# Mutational analysis of a nanobody interface with an AraC/XylS-type domain

## The starting design

The starting design was a 118-residue nanobody modelled against a largely helical surface of an HTH araC/xylS-type domain-containing protein from unclassified Acidobacteriota. All structures and effects on binding described here were computed, and should be read as plausible estimates rather than measurements.

Target sequence: MELLAMDQRIEKITLMIEENLHRELSLAWLAQAVNLSPSRMRHMFKTEVGITPTQYMQRLRMQRAKELLESTFLQVKEVRCRVGVNDDSHFVQEFKRAYGQTPLRYRTCYLEFMSEHEEFESDSHFRI

Starting nanobody: QVQLQESGGGLVQPGGSLRLSCAASGSTFRIFLMGWYRQVPGKERELVATIFEPGFINFADSARGRFTISRGNAKNTVYLQMNNLKPEDTAVYYCWSLGTRSKPYFTWGQGTQVTVSS

Co-folded model of the target and the binder:
């Protein structure tokens, strides 16, 4: 085998999910786009990727939430909305499952890390 | 762009163990998923295990209980620990990754041979 290639339907599904992450996506809509039943799409996707399309979408939302927490000053609630998660408690639970901390604590730790990096480069007398 | 390099394959007796490694290089900080496929000559490839950032794991039924997948963050390396190997585990094992920066992209390594002699 010269080069392995992913099934083009898998590529299309992942692209559609990434382009529409901010909104609700139905499995029926995704399946229709690749000419499969929802059940057959879920099976094919899980067989090739190792998770369902719903799990893929959920994990990608958490990754994008992490990126927003690191790169913006958006409130946690606004981050949640931007990545298409409607339920506050579900968002916090899933983010903690993915990254081991709540969204707020994650941002706090990240900003402290970045501040320590800048502090190291700027002034040695700062601490005392 | 990501490049993947597998290592750790070889010949082992039934019941033995091997540890496969997959080192990712290039623009690796956007890798979303990594995992392992295996392919027996003349058959379709089979997903063995997938690991997600930050470490959510899924296994194929045939691998569950005998294999462990882990990730070394500092090295951008994924490991597949294979225990209690059986002749039916003989295959070429391919590392793969899925990145998600601007759009999804899939990458495979060149493969490493695992042979379990009966």
């Amino acid at each position: 085998m010269e080069l392995l290639a992913m099934d083009q339907r898998i590529e299309k599904i992942t692209l559609m999910i990434e382009e529409n992450l901010h909104r609700e996506l139905s499995l029926a809509w995704l399946a229709q786009a690749v000419n499969l039943s929802p059940s057959r799409m879920r099976h094919m996707f899980k067989t090739e990727v190792g998770i369902t399309p719903t799990q893929y979408m959920q994990r990608l939302r958490m990754q994008r939430a992490k990126e927003l927490l690191e790169s913006t000053f958006l409130q946690v609630k606004e981050v949640r909305c931007r990545v298409g998660v409607n339920d506050d408690s579900h968002f916090v639970q899933e983010f903690k499952r993915a990254y081991g901390q709540t969204p707020l604590r994650y941002r706090t730790c990240y900003l402290e890390f970045m501040s320590e990096h800048e502090e190291f480069e700027s002034d040695s007398h700062f601490r005392i | 762009q990501v490049q993947l390099q597998e290592s750790g394959g070889g010949l082992v007796q039934p019941g033995g163990s091997l540890r496969l490694s997959c080192a990712a290089s290039g623009s690796t900080f956007r890798i979303f998923l990594m995992g392992w496929y295996r392919q027996v000559p003349g058959k379709e490839r089979e997903l063995v295990a997938t690991i997600f950032e930050p470490g959510f794991i899924n296994f194929a039924d045939s691998a569950r209980g005998r294999f462990t997948i882990s990730r070394g963050n500092a090295k951008n390396t994924v490991y597949l620990q294979m225990n209690n190997l059986k002749p039916e585990d003989t295959a070429v094992y391919y590392c793969w990754s899925l990145g998600t920066r601007s759009k999804p992209y899939f990458t495979w390594g060149q493969g490493t041979q695992v042979t379990v002699s009966s």

Residues were numbered sequentially along each chain, not by an antibody scheme. In CDR1, F32 lay against target Y56, R59, L60 and Q63, and R30 formed a salt bridge with target E67. CDR2 ran along target V49, G50 and I51 and reached R59, A98 and Y99. In CDR3, W96 and L98 met target V49 and Y56, respectively, while P104 and F106 rested on the target's first helix. The framework also took part: Y37 and R45 made polar contacts with target E48, and Y94 and W108 covered target L4.

## CDR3 and the aromatic contacts

Trial 1 introduced L98F in CDR3, which was predicted to be very harmful relative to the starting design, the first incumbent. The leucine had rested against target Y56, but with phenylalanine the nanobody could not be placed reliably. The site presumably suited an aliphatic side chain and had little room for a rigid ring.

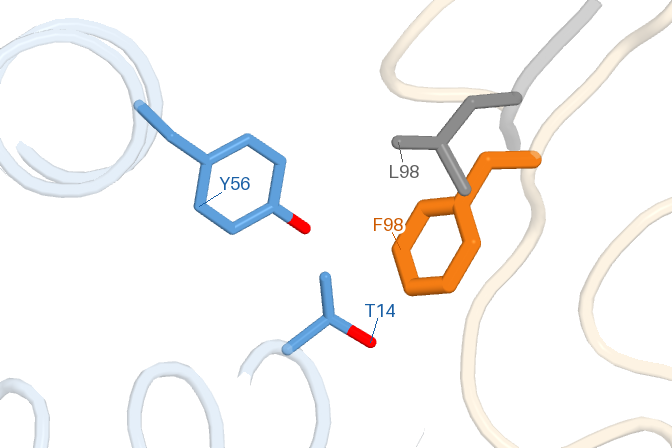
L98F near target T14 and Y56, with the old side chain in gray, the new one in orange and target residues in blue. The close-ups each come from a single predicted structure, whose polar contacts are dashed; the text goes by what most predictions agree on, which may be fewer bonds.

In trial 2, the CDR3 mutation P104Y came out behind in the prediction. Proline had fitted against target T14, L15 and E18, whereas tyrosine made no consistent contact, although binder F106 gained one with target I10. The aromatic ring may have been too large to lie along this helix.

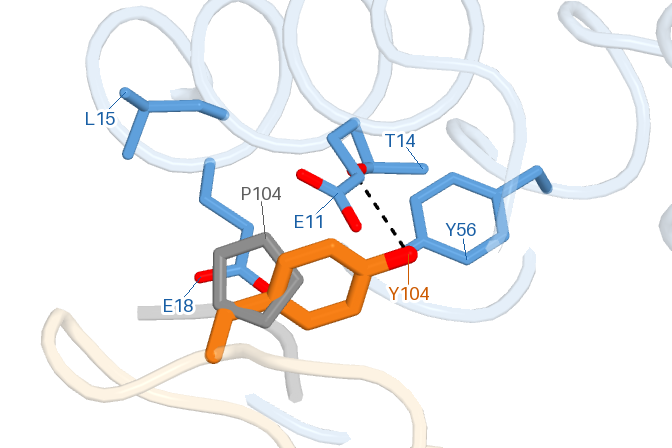
P104Y beside target E11, T14, L15 and E18.

Trial 3 combined F32L, F52L and F106H, one in each CDR, and gave a large predicted loss. F32 had covered the target patch from Y56 to Q63, F52 had met target I51, and F106 had met target M6 and E11. No dependable binding arrangement emerged after these replacements, and the loss could not be assigned to any single mutation.

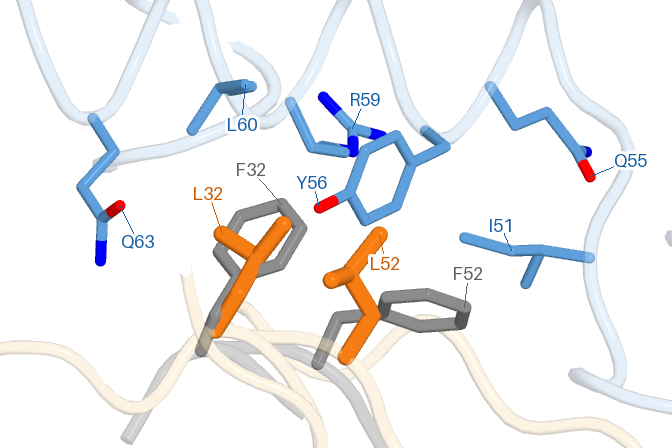
F32L and F52L with target I51, Y56, R59, L60 and Q63.

P104W, in trial 4, was predicted to be harmful. Like tyrosine, tryptophan gave up the proline's contacts with target T14, L15 and E18 and established none of its own. Together, the two trials suggested that this part of CDR3 accommodated large aromatic residues poorly.

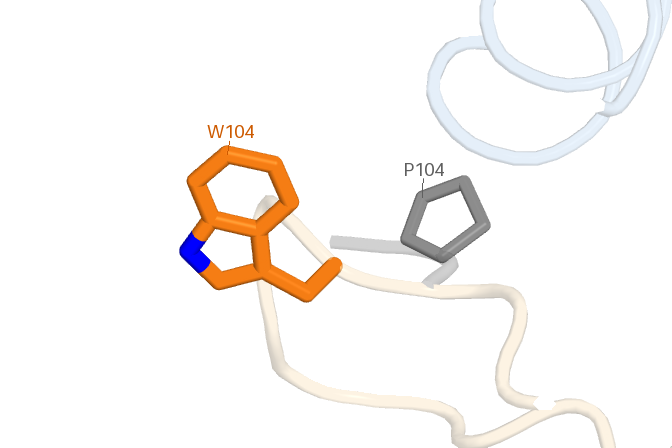
P104W, with the old binder superimposed on the new pose and no target residue near enough to be drawn.

Trial 5 tested L98E, which fell far behind in the prediction, leaving the starting design as the incumbent. With a carboxylate in place of the hydrophobic contact to target Y56, the complex became uncertain. Burying an unpaired charge is costly, and this result, taken with L98F, suggested that both shape and nonpolar character mattered here.

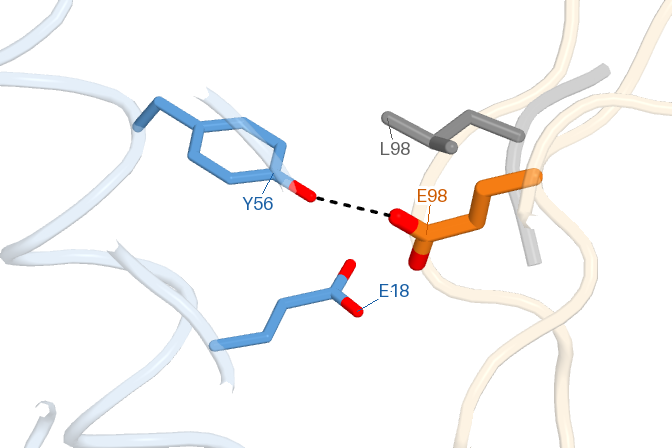
L98E near target E18 and Y56.

## The surfaces around target I51 and E18

In trial 6, the CDR2 mutation F52L alone produced a predicted gain and became the incumbent. Phenylalanine had contacted target I51, whereas leucine lay against target R59. Binder L33 took up the I51 contact, and binder R101 gained a backbone hydrogen bond to target R64. The smaller side chain may have let neighbouring loops settle more closely. The loss in trial 3 therefore probably involved F32L, F106H or the combination of mutations.

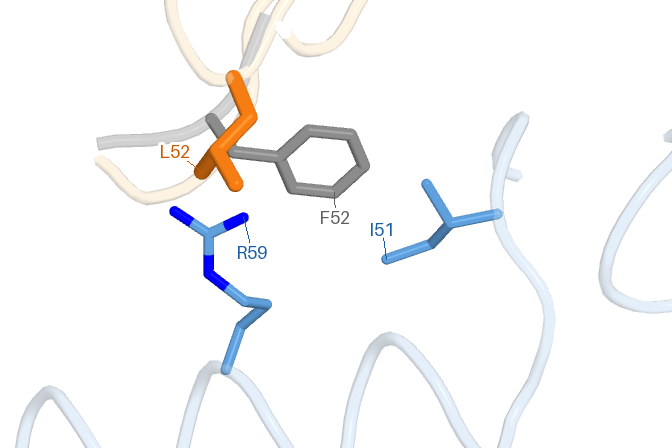
F52L with target I51 and R59.

T100Y in CDR3, tested in trial 7, was predicted to be harmless but offered no advantage and was not retained. Both residues contacted target E18 and L60. Tyrosine exchanged the threonine's hydrogen bond to target Q63 for packing and a hydrogen bond with target Y56. Binder F106 also reached target T14, while the R101 backbone bond disappeared. These changes apparently offset one another.

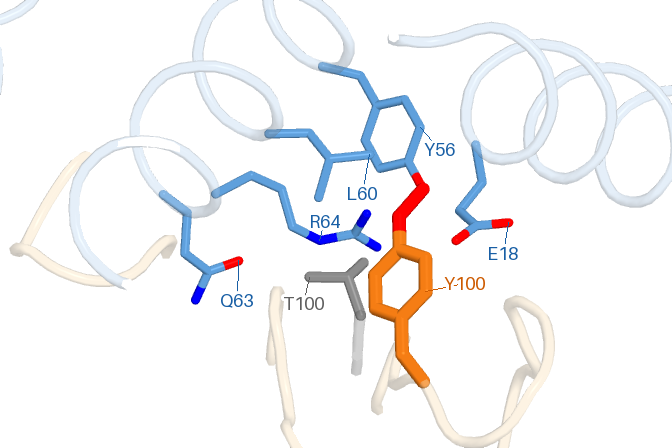
T100Y among target E18, Y56, L60, Q63 and R64.

Trial 8 placed L33R in CDR1, with a large predicted loss. Leucine had made a hydrophobic contact with target I51, and the arginine variant yielded no trustworthy pose. A long, charged side chain was probably difficult to accommodate against this nonpolar surface.

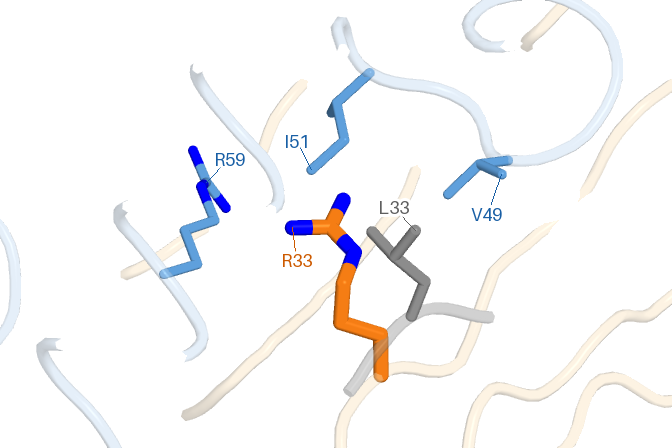
L33R near target V49, I51 and R59.

The CDR3 mutation K103P came out ahead in the prediction in trial 9 and was carried forward. Lysine and proline each only grazed target L15 and E18, and the binder lost both the T100 contact with target E18 and the R101 backbone bond to target R64. The contacts thus did not explain the gain. Proline restricts backbone motion and may have favored a suitable loop conformation.

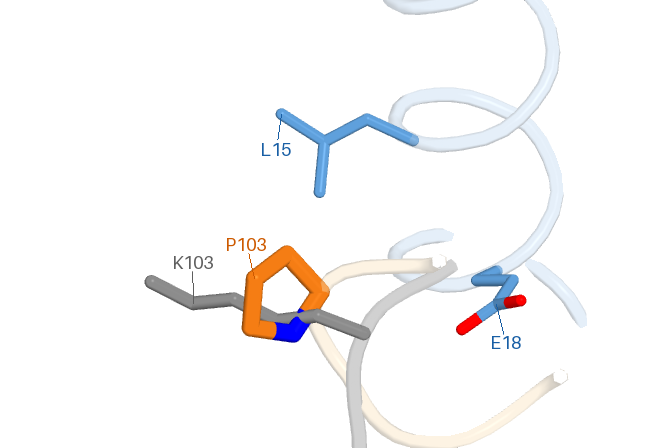
K103P beside target L15 and E18.

## The CDR2 face

Trial 10 introduced P54D, which was predicted to be helpful and joined the incumbent. The proline had by then ceased to contact the target consistently. Aspartate lay against target R59, A98 and Y99 and formed a salt bridge with R59, a charge pairing that plausibly drove the gain. Nearby packing also shifted: binder F32 gained target Q63, binder L52 replaced L33 against target I51, and binder F56 lost target Q55.

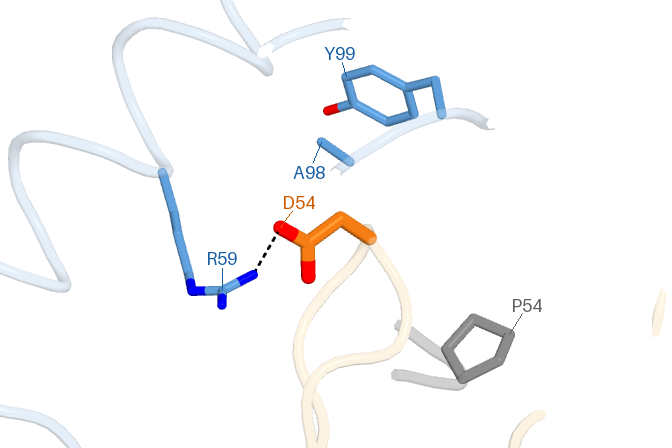
P54D with target R59, A98 and Y99, with the old binder superimposed on the new pose.

A large predicted loss followed T50Q in trial 11. Threonine had hydrogen-bonded to the backbone of target V49, and with glutamine the binding mode was unresolved. Although glutamine can also form hydrogen bonds, it was probably too long for such a close approach to the target backbone.

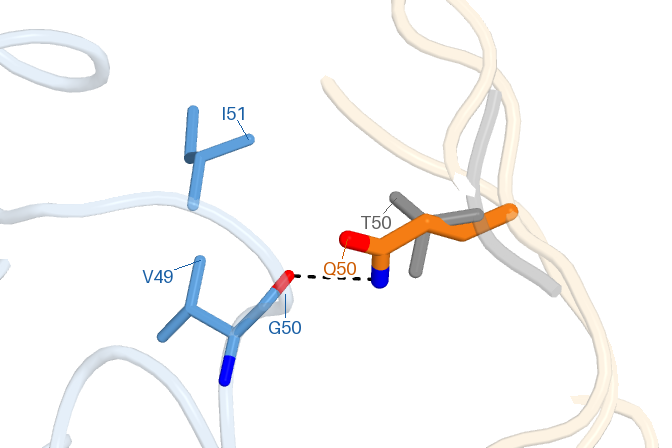
T50Q beside target V49, G50 and I51.

In trial 12, E53W came out level with the incumbent in the prediction and was not kept. Glutamate had formed a salt bridge with target K66 and a hydrogen bond with target Y99. Tryptophan instead spread over target R59, Q63 and Y99, while binder F32 and D54 lost packing against those same residues. The ring seemed to redistribute contacts without adding to their overall value.

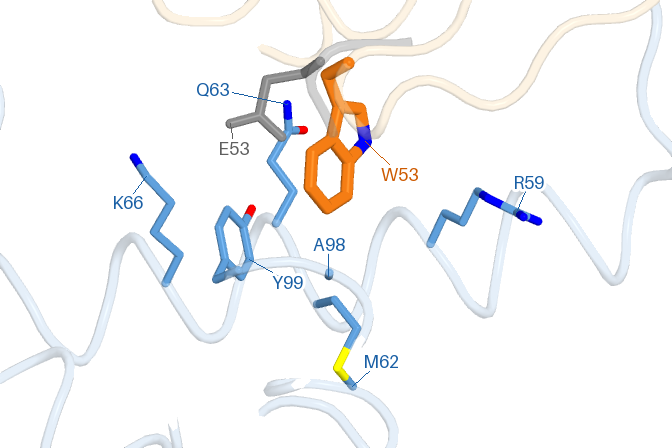
E53W among target R59, Q63, K66 and Y99.

## CDR1 and CDR3 near target E18 and E67

R30N in CDR1 was predicted to be neutral in trial 13, and the incumbent stood. Arginine had paired with target E67 but, since trial 10, had also lain near the positively charged target R64. Asparagine made no lasting contact, and binder D54, T100 and F106 also lost interactions. Relief of charge repulsion may have compensated for these losses.

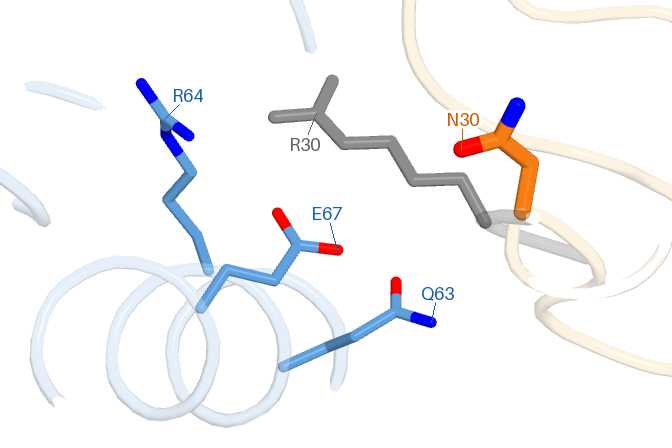
R30N near target Q63, R64 and E67.

Trial 14 tested S102H in CDR3, which made no appreciable predicted difference and was set aside. Serine had only brushed target E18, whereas histidine reached target E19. Added contact at this edge of the interface apparently counted for little.

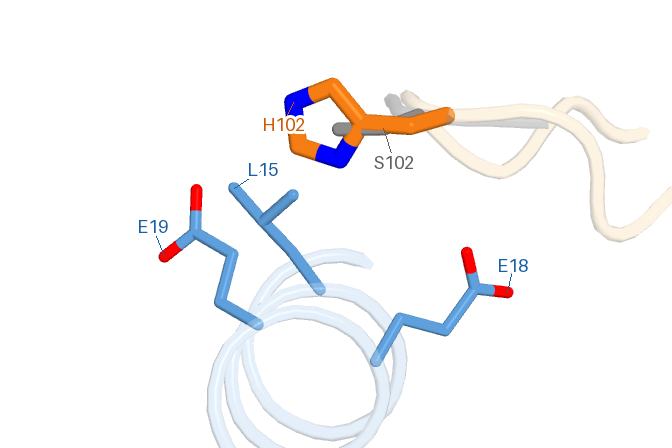
S102H beside target L15, E18 and E19.

Trial 15 combined R30G and L33I in CDR1 with P104N in CDR3, giving a predicted gain and a new incumbent. Isoleucine lay against target Y56, where leucine had merely skimmed target V49. Neither G30 nor N104 engaged the target consistently, but other binder residues took over former partners: R101 formed a salt bridge with target E67, and Y105 met target L15 and hydrogen-bonded to E18. Binder W96 lost target M6, and T100 lost its hydrogen bond to target Q63. The loops may have found a better joint arrangement, but no mutation could be credited individually.

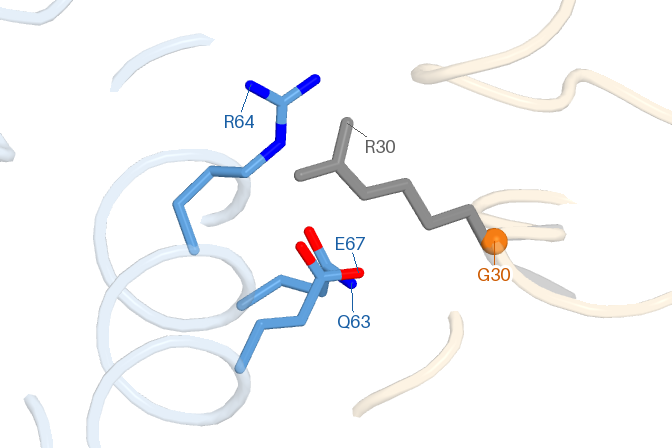
R30G near target Q63, R64 and E67.

In trial 16, F32I in CDR1 with T100V and R101S in CDR3 came out behind in the prediction. I32 kept target L60 and Q63 but lost Y56 and R59, V100 retained only target L60, and S101 gave up target R64 and the E67 salt bridge. Binder N104 gained hydrogen bonds to target T14 and E18, but E53, D54 and Y105 lost contacts. Reduced packing and charge pairing probably contributed, although the mutations' effects were not separated.

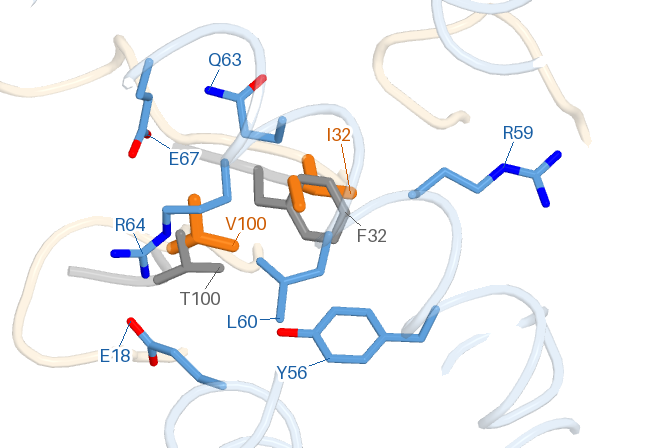
T100V and F32I with target E18, Y56, R59, L60 and Q63.

R101N alone, in trial 17, was predicted to be harmless but was not adopted. Asparagine only lightly touched target E18 and E67, losing the salt bridge but also the like-charge approach to target R64. Binder W108 gained target A5, and F106 lost target I10. As with R30N, attraction and repulsion may have nearly cancelled, which hinted that removing R101 was not the main cause of the loss in trial 16.

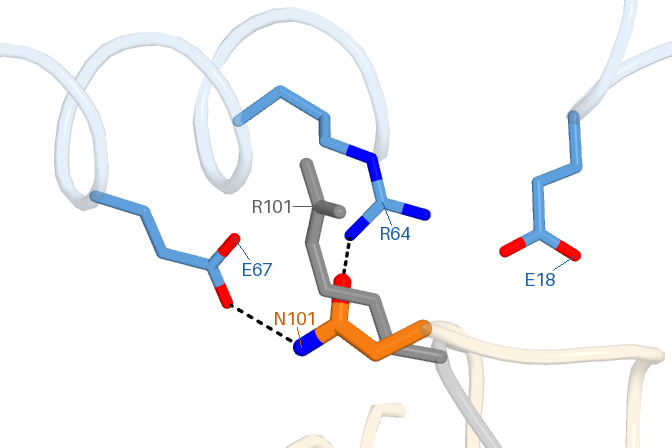
R101N near target E18, R64 and E67.

## The whole interface

The best design was that of trial 15. It carried R30G, L33I, F52L, P54D, K103P and P104N, and came out far ahead of the starting design in the prediction, with a confidently modelled interface.

Final nanobody: QVQLQESGGGLVQPGGSLRLSCAASGSTFGIFIMGWYRQVPGKERELVATILEDGFINFADSARGRFTISRGNAKNTVYLQMNNLKPEDTAVYYCWSLGTRSPNYFTWGQGTQVTVSS

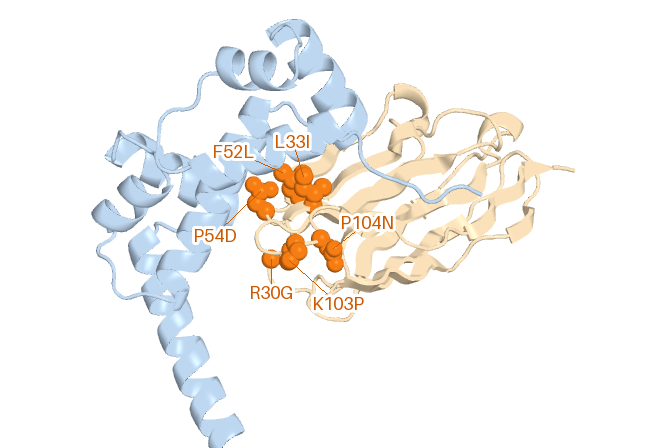
The final complex, with the target in pale blue, the binder in pale orange and side chains that differ from the start as orange spheres.

The predictions favored a closely fitted hydrophobic centre, with aromatic F32 across target Y56, R59, L60 and Q63, aliphatic I33 and L98 against target Y56, and leucine rather than phenylalanine at binder position 52. Acidic CDR2 residues complemented the target's basic patch, D54 pairing with target R59 and the more replaceable E53 with target K66. In CDR3, proline was preferred to lysine at 103, while Y105 and F106 covered the target's first helix. Framework contacts with target E48 and L4 persisted but were never tested.

The predictions disfavored charge at binder positions 33 and 98, large rings at 98 and 104, glutamine in place of the short T50, and the combinations that removed F32. Salt bridges to target E67, next to the positive R64, appeared dispensable, and larger side chains at binder positions 53, 100 and 102 brought no predicted benefit.